Designing a minibinder against chemotaxis protein CheW

The target was chemotaxis protein CheW from Candidatus Protochlamydia naegleriophila.

Target sequence: MIVAMSMLLFYVGENRYAVDNQCIVKIIPRVFLKKMPYAPPYLAGLLNWEGKPIPIVNFCHLIEQREACEAFHTRIILIKAPHDALYVGIMGEKVIDIANVKASQFSETGFYLSHFPYLSGFYNDQNGIIQKLDVAEFFKFLSVDFFPAIQSGDDGQP

Starting binder, the first reference: MDEEELRMALAYLETAIEFLGNLYAKFEEEGGDVEEDEVKFSLRVARDNLEEFLKHWRRARAG

In silico complex, binder last:
Amino acid sequence: MIVAMSMLLFYVGENRYAVDNQCIVKIIPRVFLKKMPYAPPYLAGLLNWEGKPIPIVNFCHLIEQREACEAFHTRIILIKAPHDALYVGIMGEKVIDIANVKASQFSETGFYLSHFPYLSGFYNDQNGIIQKLDVAEFFKFLSVDFFPAIQSGDDGQP
Amino acid sequence: MDEEELRMALAYLETAIEFLGNLYAKFEEEGGDVEEDEVKFSLRVARDNLEEFLKHWRRARAG
Repeated sequence: MIVAMSMLLFYVGENRYAVDNQCIVKIIPRVFLKKMPYAPPYLAGLLNWEGKPIPIVNFCHLIEQREACEAFHTRIILIKAPHDALYVGIMGEKVIDIANVKASQFSETGFYLSHFPYLSGFYNDQNGIIQKLDVAEFFKFLSVDFFPAIQSGDDGQP
Repeated sequence: MDEEELRMALAYLETAIEFLGNLYAKFEEEGGDVEEDEVKFSLRVARDNLEEFLKHWRRARAG
């Protein structure tokens, strides 16, 4: 029996993205978020999740440079870093399905987007192209934005 | 009744309904050949959101 890799699909506009199911903590609706002054514009806000402040990334802004994700089915995907107790949320316009995809299919043909290092690999299904979110690279990217070497006065205070 | 807590509760309930509905649609489309991982995932998402619904609904009634 072929081992299937489970990925969650979500949409931003007409584009589809996949994230490893093993990294997913929860999927929740768009709830109240505390706004942060001076945060990067793609940060939708902070979610208070059981006493923990979790940053919520607006993928509409991050990827497509749109002002907001305002769809009724907007969902927040809470994900955990592979090797740390770090959490972020991804706000996408439509979070619908787990896709039954094999890891080899994502590495078969690639279109590298140098400005989005956290979008690695491509997979085609009947409905077109799916881009894979590399969770480790995504957390690395976010760490630069939250703790930029040049601009930081905003350390993650202990 | 706290209207904001109720609104949050209903958002969680709607999310659970969505994922159960997605699961049901897969069975209609694929018959019994839906992958077990897909079933477990949808049920987990629905369960988690139903638990949040109940929590927020209780808060709404208390406030």

All structures and binding effects described here were predicted by computation, and none was measured.

The first candidate, A11M+F19Y+N22L+E52R, was predicted to strongly disfavor binding. In the reference, A11 lay against target P29, F19 covered target I27 and V95, and N22 hydrogen-bonded to the backbone of target I96. Leucine cannot make that side-chain bond, and methionine may have crowded the proline, but the candidate had no reliable placement from which to judge.

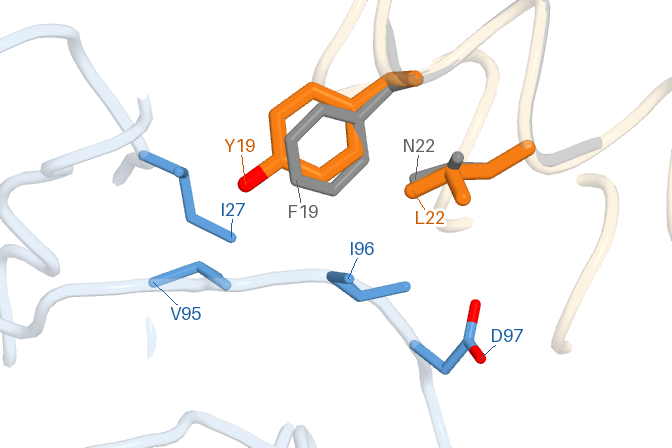
F19Y and N22L laid onto the reference pose near target I27, V95 and I96, with old side chains gray, new ones orange and target residues blue. Each close-up shows one of several predicted models, with close polar atoms joined by dashes; the text goes by what most predictions agree on, which may be fewer bonds.

Next to the reference, the T15V+E52D variant bound better in the model. Valine kept threonine's contacts with target P29 and R75, replacing a hydroxyl with a methyl that may suit the proline ring. E52 had only grazed target W49, whereas D52 formed a salt bridge with target K26. Either edit could have helped, and both entered the new reference.

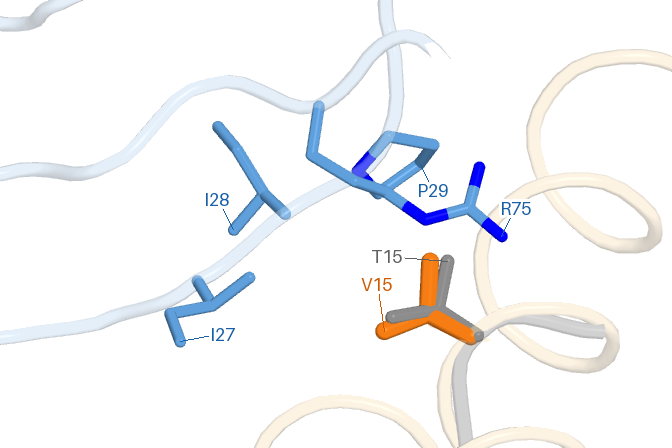
T15V beside target I27, P29 and R75.

With R44E+N49F, the binder was expected to bind far less avidly. R44 had lightly touched target I24 and V25, and N49 had hydrogen-bonded to the backbone of target I27. Phenylalanine offers bulk and no such bond, a plausible cause, although the model could not position this candidate with any certainty.

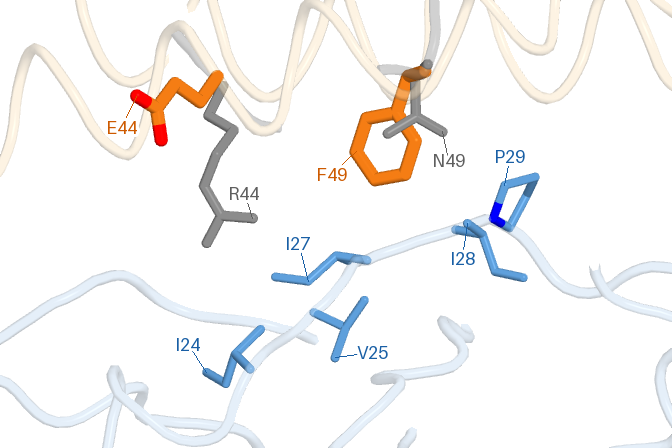
N49F and R44E laid onto the reference pose near target I24, V25 and I27.

Predicted affinity following F41A+D52E turned out lower. F41 had spanned the hydrophobic target residues L8, I27 and I98, while alanine reached only I98. E52 also gave up the salt bridge to target K26. New backbone hydrogen bonds elsewhere apparently did not make up for these losses.

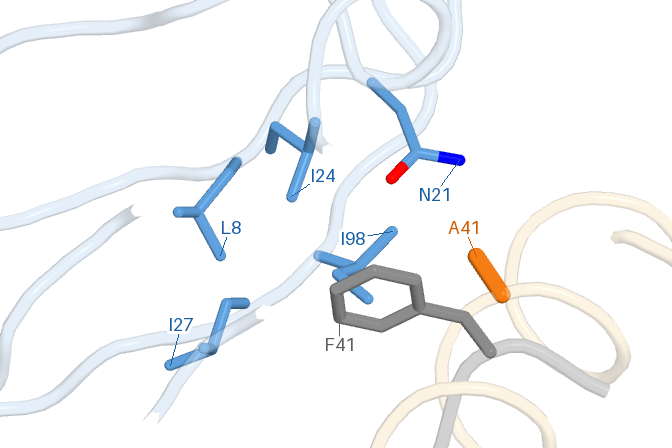
F41A among target L8, I27 and I98.

V15W+R44I yielded a much looser binder in the prediction. Tryptophan touched target I27 and R75 but left P29, and I44 made no lasting contact. The binder shifted, separating Y12 from target V31 and F19 from target V95, which suggested that tryptophan was too large for valine's place.

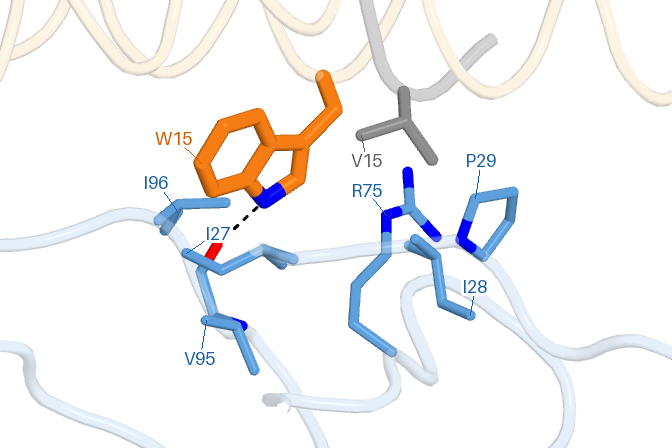
V15W near target I27, P29 and R75.

Applied to the reference, M8R+Y12T disfavored binding in the model. M8 had rested against target F32, but arginine found no stable partner. Tyrosine's broad ring had covered target I28, P29 and V31, whereas threonine reached only P29. Reduced cover of this nonpolar stretch was the likely cost.

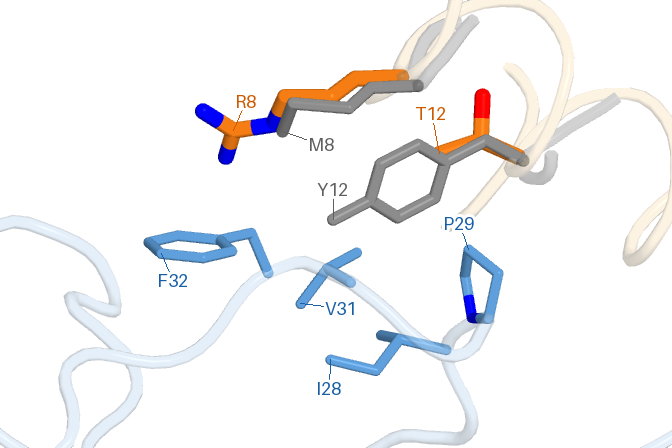
Y12T and M8R near target I28, P29, V31 and F32.

The R7E+V15I+N49S+D52E variant was predicted to bind worse than the reference. Position 7 stayed clear of the target, I15 added a contact with target I27, and this time E52 kept the salt bridge to target K26. However, serine, shorter than asparagine, lost the bond to the target I27 backbone, and Y12 slipped off target I28 and V31. These losses may have outweighed the gains.

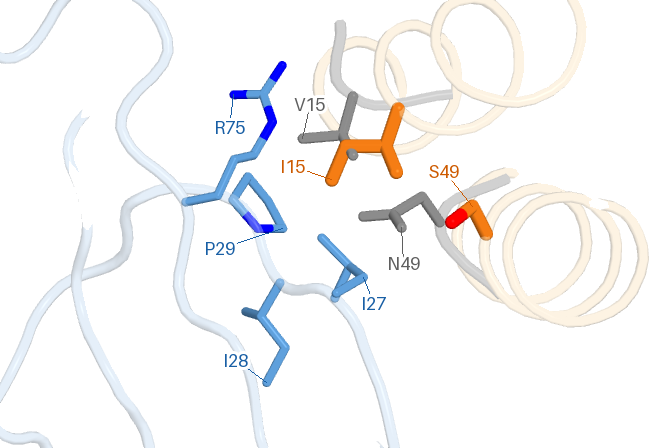
V15I and N49S near target I27, I28 and P29.

With E18K+F41W, the modelled binder held the target far less avidly. Lysine ended the salt bridge from E18 to target R75, putting a positive charge where a negative one had paired. Tryptophan left the hydrophobic patch of F41 for target N21, and the whole binder moved. Charge mismatch and excess bulk were both plausible causes.

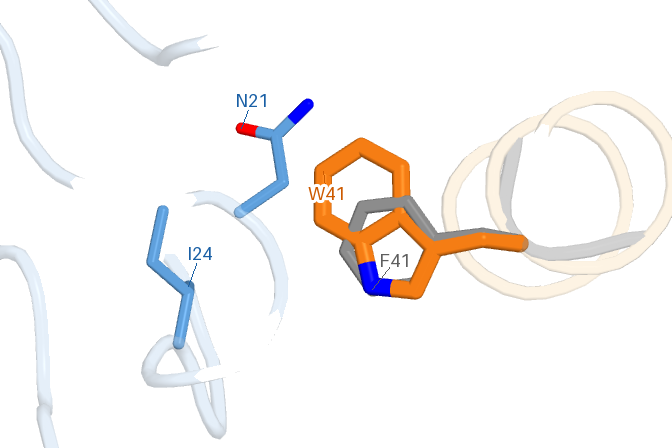
F41W near target N21 and I24, with the old binder laid onto the new pose.

Computed affinity after F19Y+E35R+E38A+F41M was lower. Y19 met target I27 in place of V95, R35 leaned on target N100, and A38 still touched target I98. Methionine contacted target N21, I24, I27 and I98 but missed L8. A flexible chain may fill this patch less well than a ring, though the contacts gave no clear explanation.

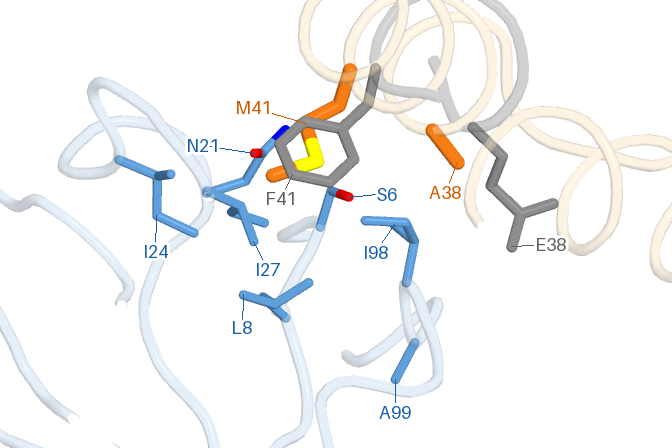
F41M and E38A near target L8, I24, I27 and I98.

M8Q+K26F yielded a binder predicted to be about equivalent to the reference. Position 8 moved from target F32 to V31. Binder F26 lost lysine's salt bridge with target D97 but lay against D97 and A99, so the new contacts may have offset the lost charge pair. The reference stayed unchanged.

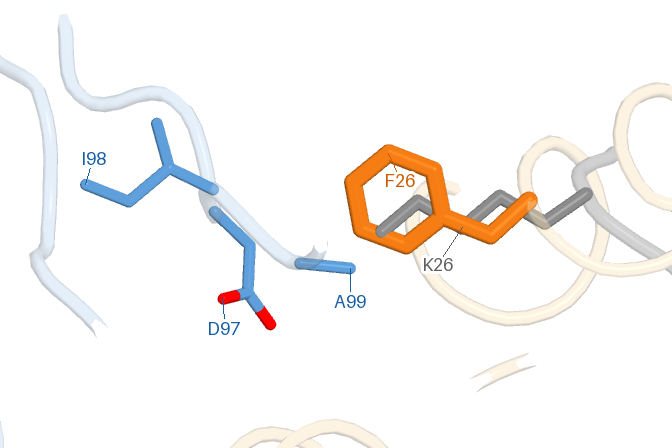
K26F beside target D97, I98 and A99.

D48E+N49S sharply disfavored binding in the prediction. D48 had sat against target K26, which the longer glutamate only brushed. Serine again failed to bond to the backbone of target I27, and F41 lost target L8 and I27. Both serine variants thus pointed to a role for asparagine's reach, although neither tested it alone.

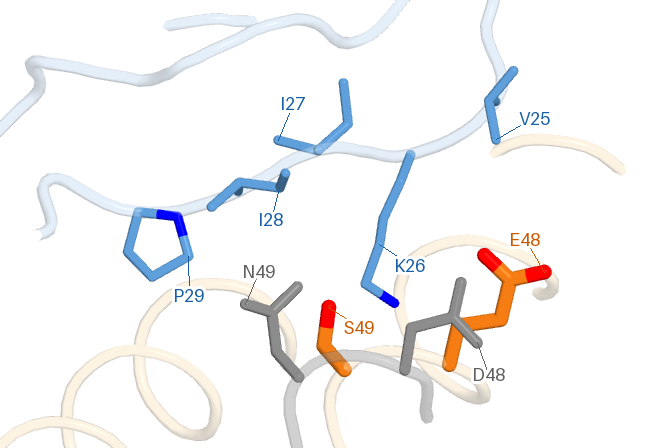
D48E and N49S near target V25, K26 and I27.

Compared with the reference, the E14F+E38W+F41N+R44K variant bound far worse in the model. F14 gained contact with target F72 and H73, while W38 and K44 hydrogen-bonded to the backbones of target I98 and V25, respectively. Yet polar N41 kept only I98 of the hydrophobic patch, and binder K26 lost its salt bridge to target D97. The peripheral gains seemed unable to replace the phenylalanine at 41.

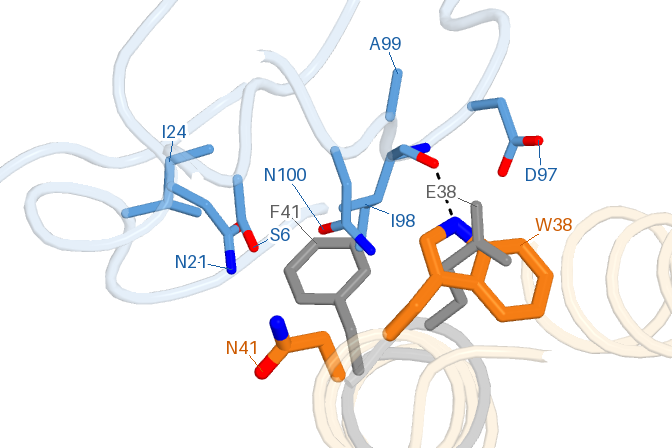
F41N and E38W near target N21, I24 and I98.

With M8Q+E30Q+E38N+S42Y, the binder was expected to bind more avidly. Q8 touched target V31 and hydrogen-bonded to the backbone of target R30, while position 30 of the binder stayed off the interface. N38 kept its predecessor's contact with target I98 and added hydrogen bonds to target S6 and N100. S42 had hardly reached target D97, but tyrosine hydrogen-bonded to it and laid its ring against I98. M8Q had already appeared in a neutral pair, hinting that positions 38 and 42 mattered more. All four edits entered the new reference.

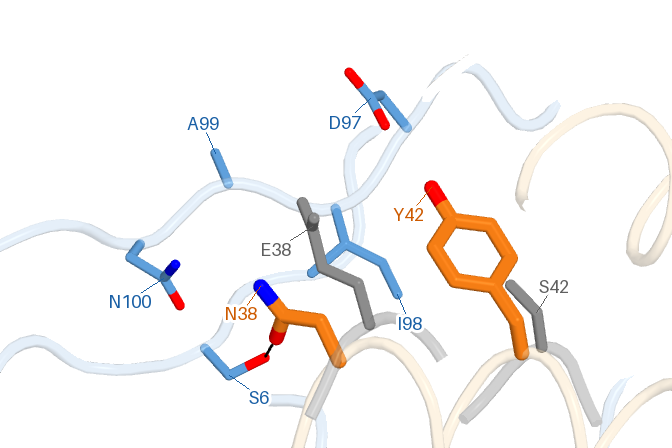
E38N and S42Y near target S6, D97, I98 and N100.

Predicted affinity following Y12D+D52W was far lower, and no dependable arrangement of the complex emerged. Aspartate put a charge where tyrosine had covered target I28 and P29, and tryptophan could not form the salt bridge to target K26. Either change might have unseated the binder.

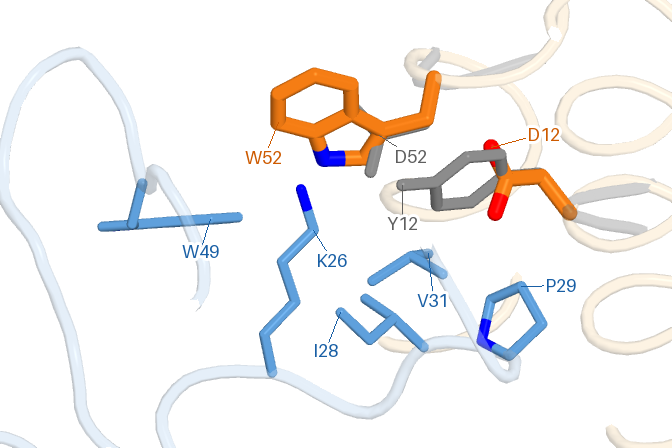
D52W and Y12D laid onto the reference pose near target K26, I28, P29 and W49.

Y12E+E14R+F19Y+E35K yielded a far looser binder in the model. E12 kept target P29 but lost I28, R14 and Y19 only skimmed target F72 and I27, respectively, and position 35 remained marginal. The hydrogen bonds of Q8 and N38 also disappeared. As with the other replacements of Y12, a smaller polar side chain seemed a poor cover for this surface.

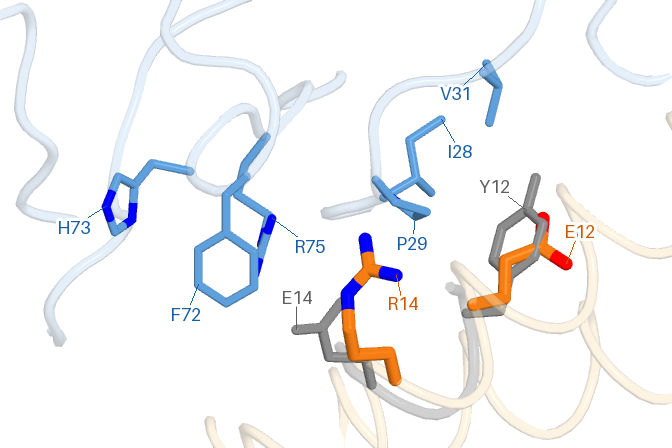
Y12E and E14R near target I28, P29 and F72.

Applied to the reference, E4A+N22K was predicted to favor binding. Position 4 had no lasting target contact before or after. N22 by now only grazed target I96, whereas the longer lysine lay along target V95 and hydrogen-bonded to the backbones of V95 and I96. Its amino group suits exposed carbonyls, making it the likelier contributor, though it was not tested alone. Both edits were kept.

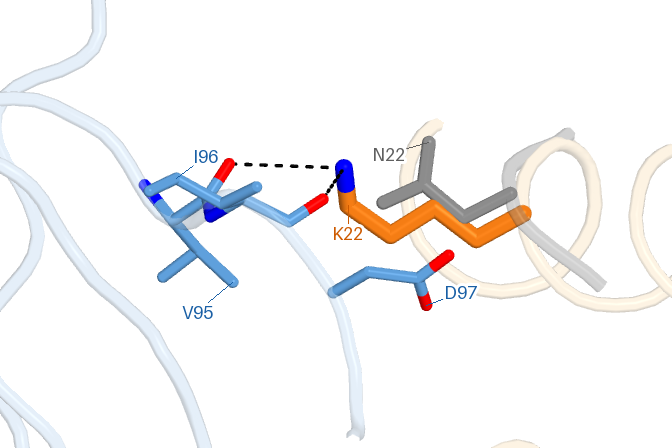
N22K beside target V95, I96 and D97.

This candidate was the best overall, with a confidently modelled interface and far better predicted binding than the start. It carried E4A+M8Q+T15V+N22K+E30Q+E38N+S42Y+E52D.

Final sequence: MDEAELRQALAYLEVAIEFLGKLYAKFEEQGGDVEEDNVKFYLRVARDNLEDFLKHWRRARAG

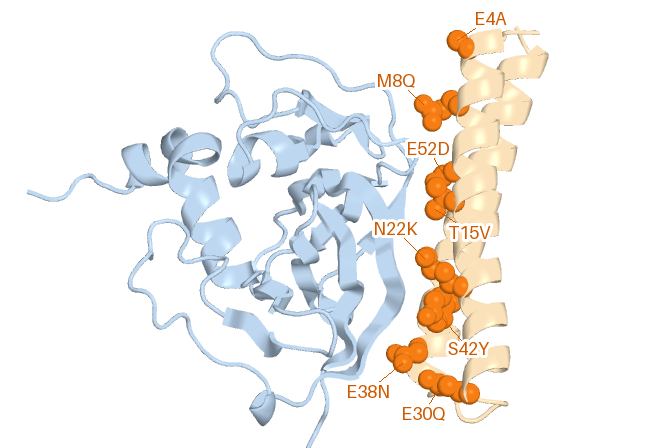
The final complex, with the target pale blue, the binder pale orange and side chains that differ from the start as orange spheres.

Because edits always came in groups, the preferences of single positions remain inferences. The predictions favored a hydrophobic center: binder F41 over target L8, I27 and I98, F19 and V45 against target I27, and Y12 with compact A11 and V15 around target P29. Around it, they favored side chains able to hydrogen-bond to the target's backbone, namely Q8 to R30, K22 to V95 and I96, and N49 to I27, along with binder N38 reaching target S6 and N100 and binder Y42 reaching target D97. Acidic residues at binder positions 18 and 52 complemented target R75 and K26, while the binder's own K26 appeared replaceable. The predictions argued against replacing F41 or N49, putting small or acidic residues at 12, adding a hydroxyl to F19, enlarging V15 and reversing the charge at 18.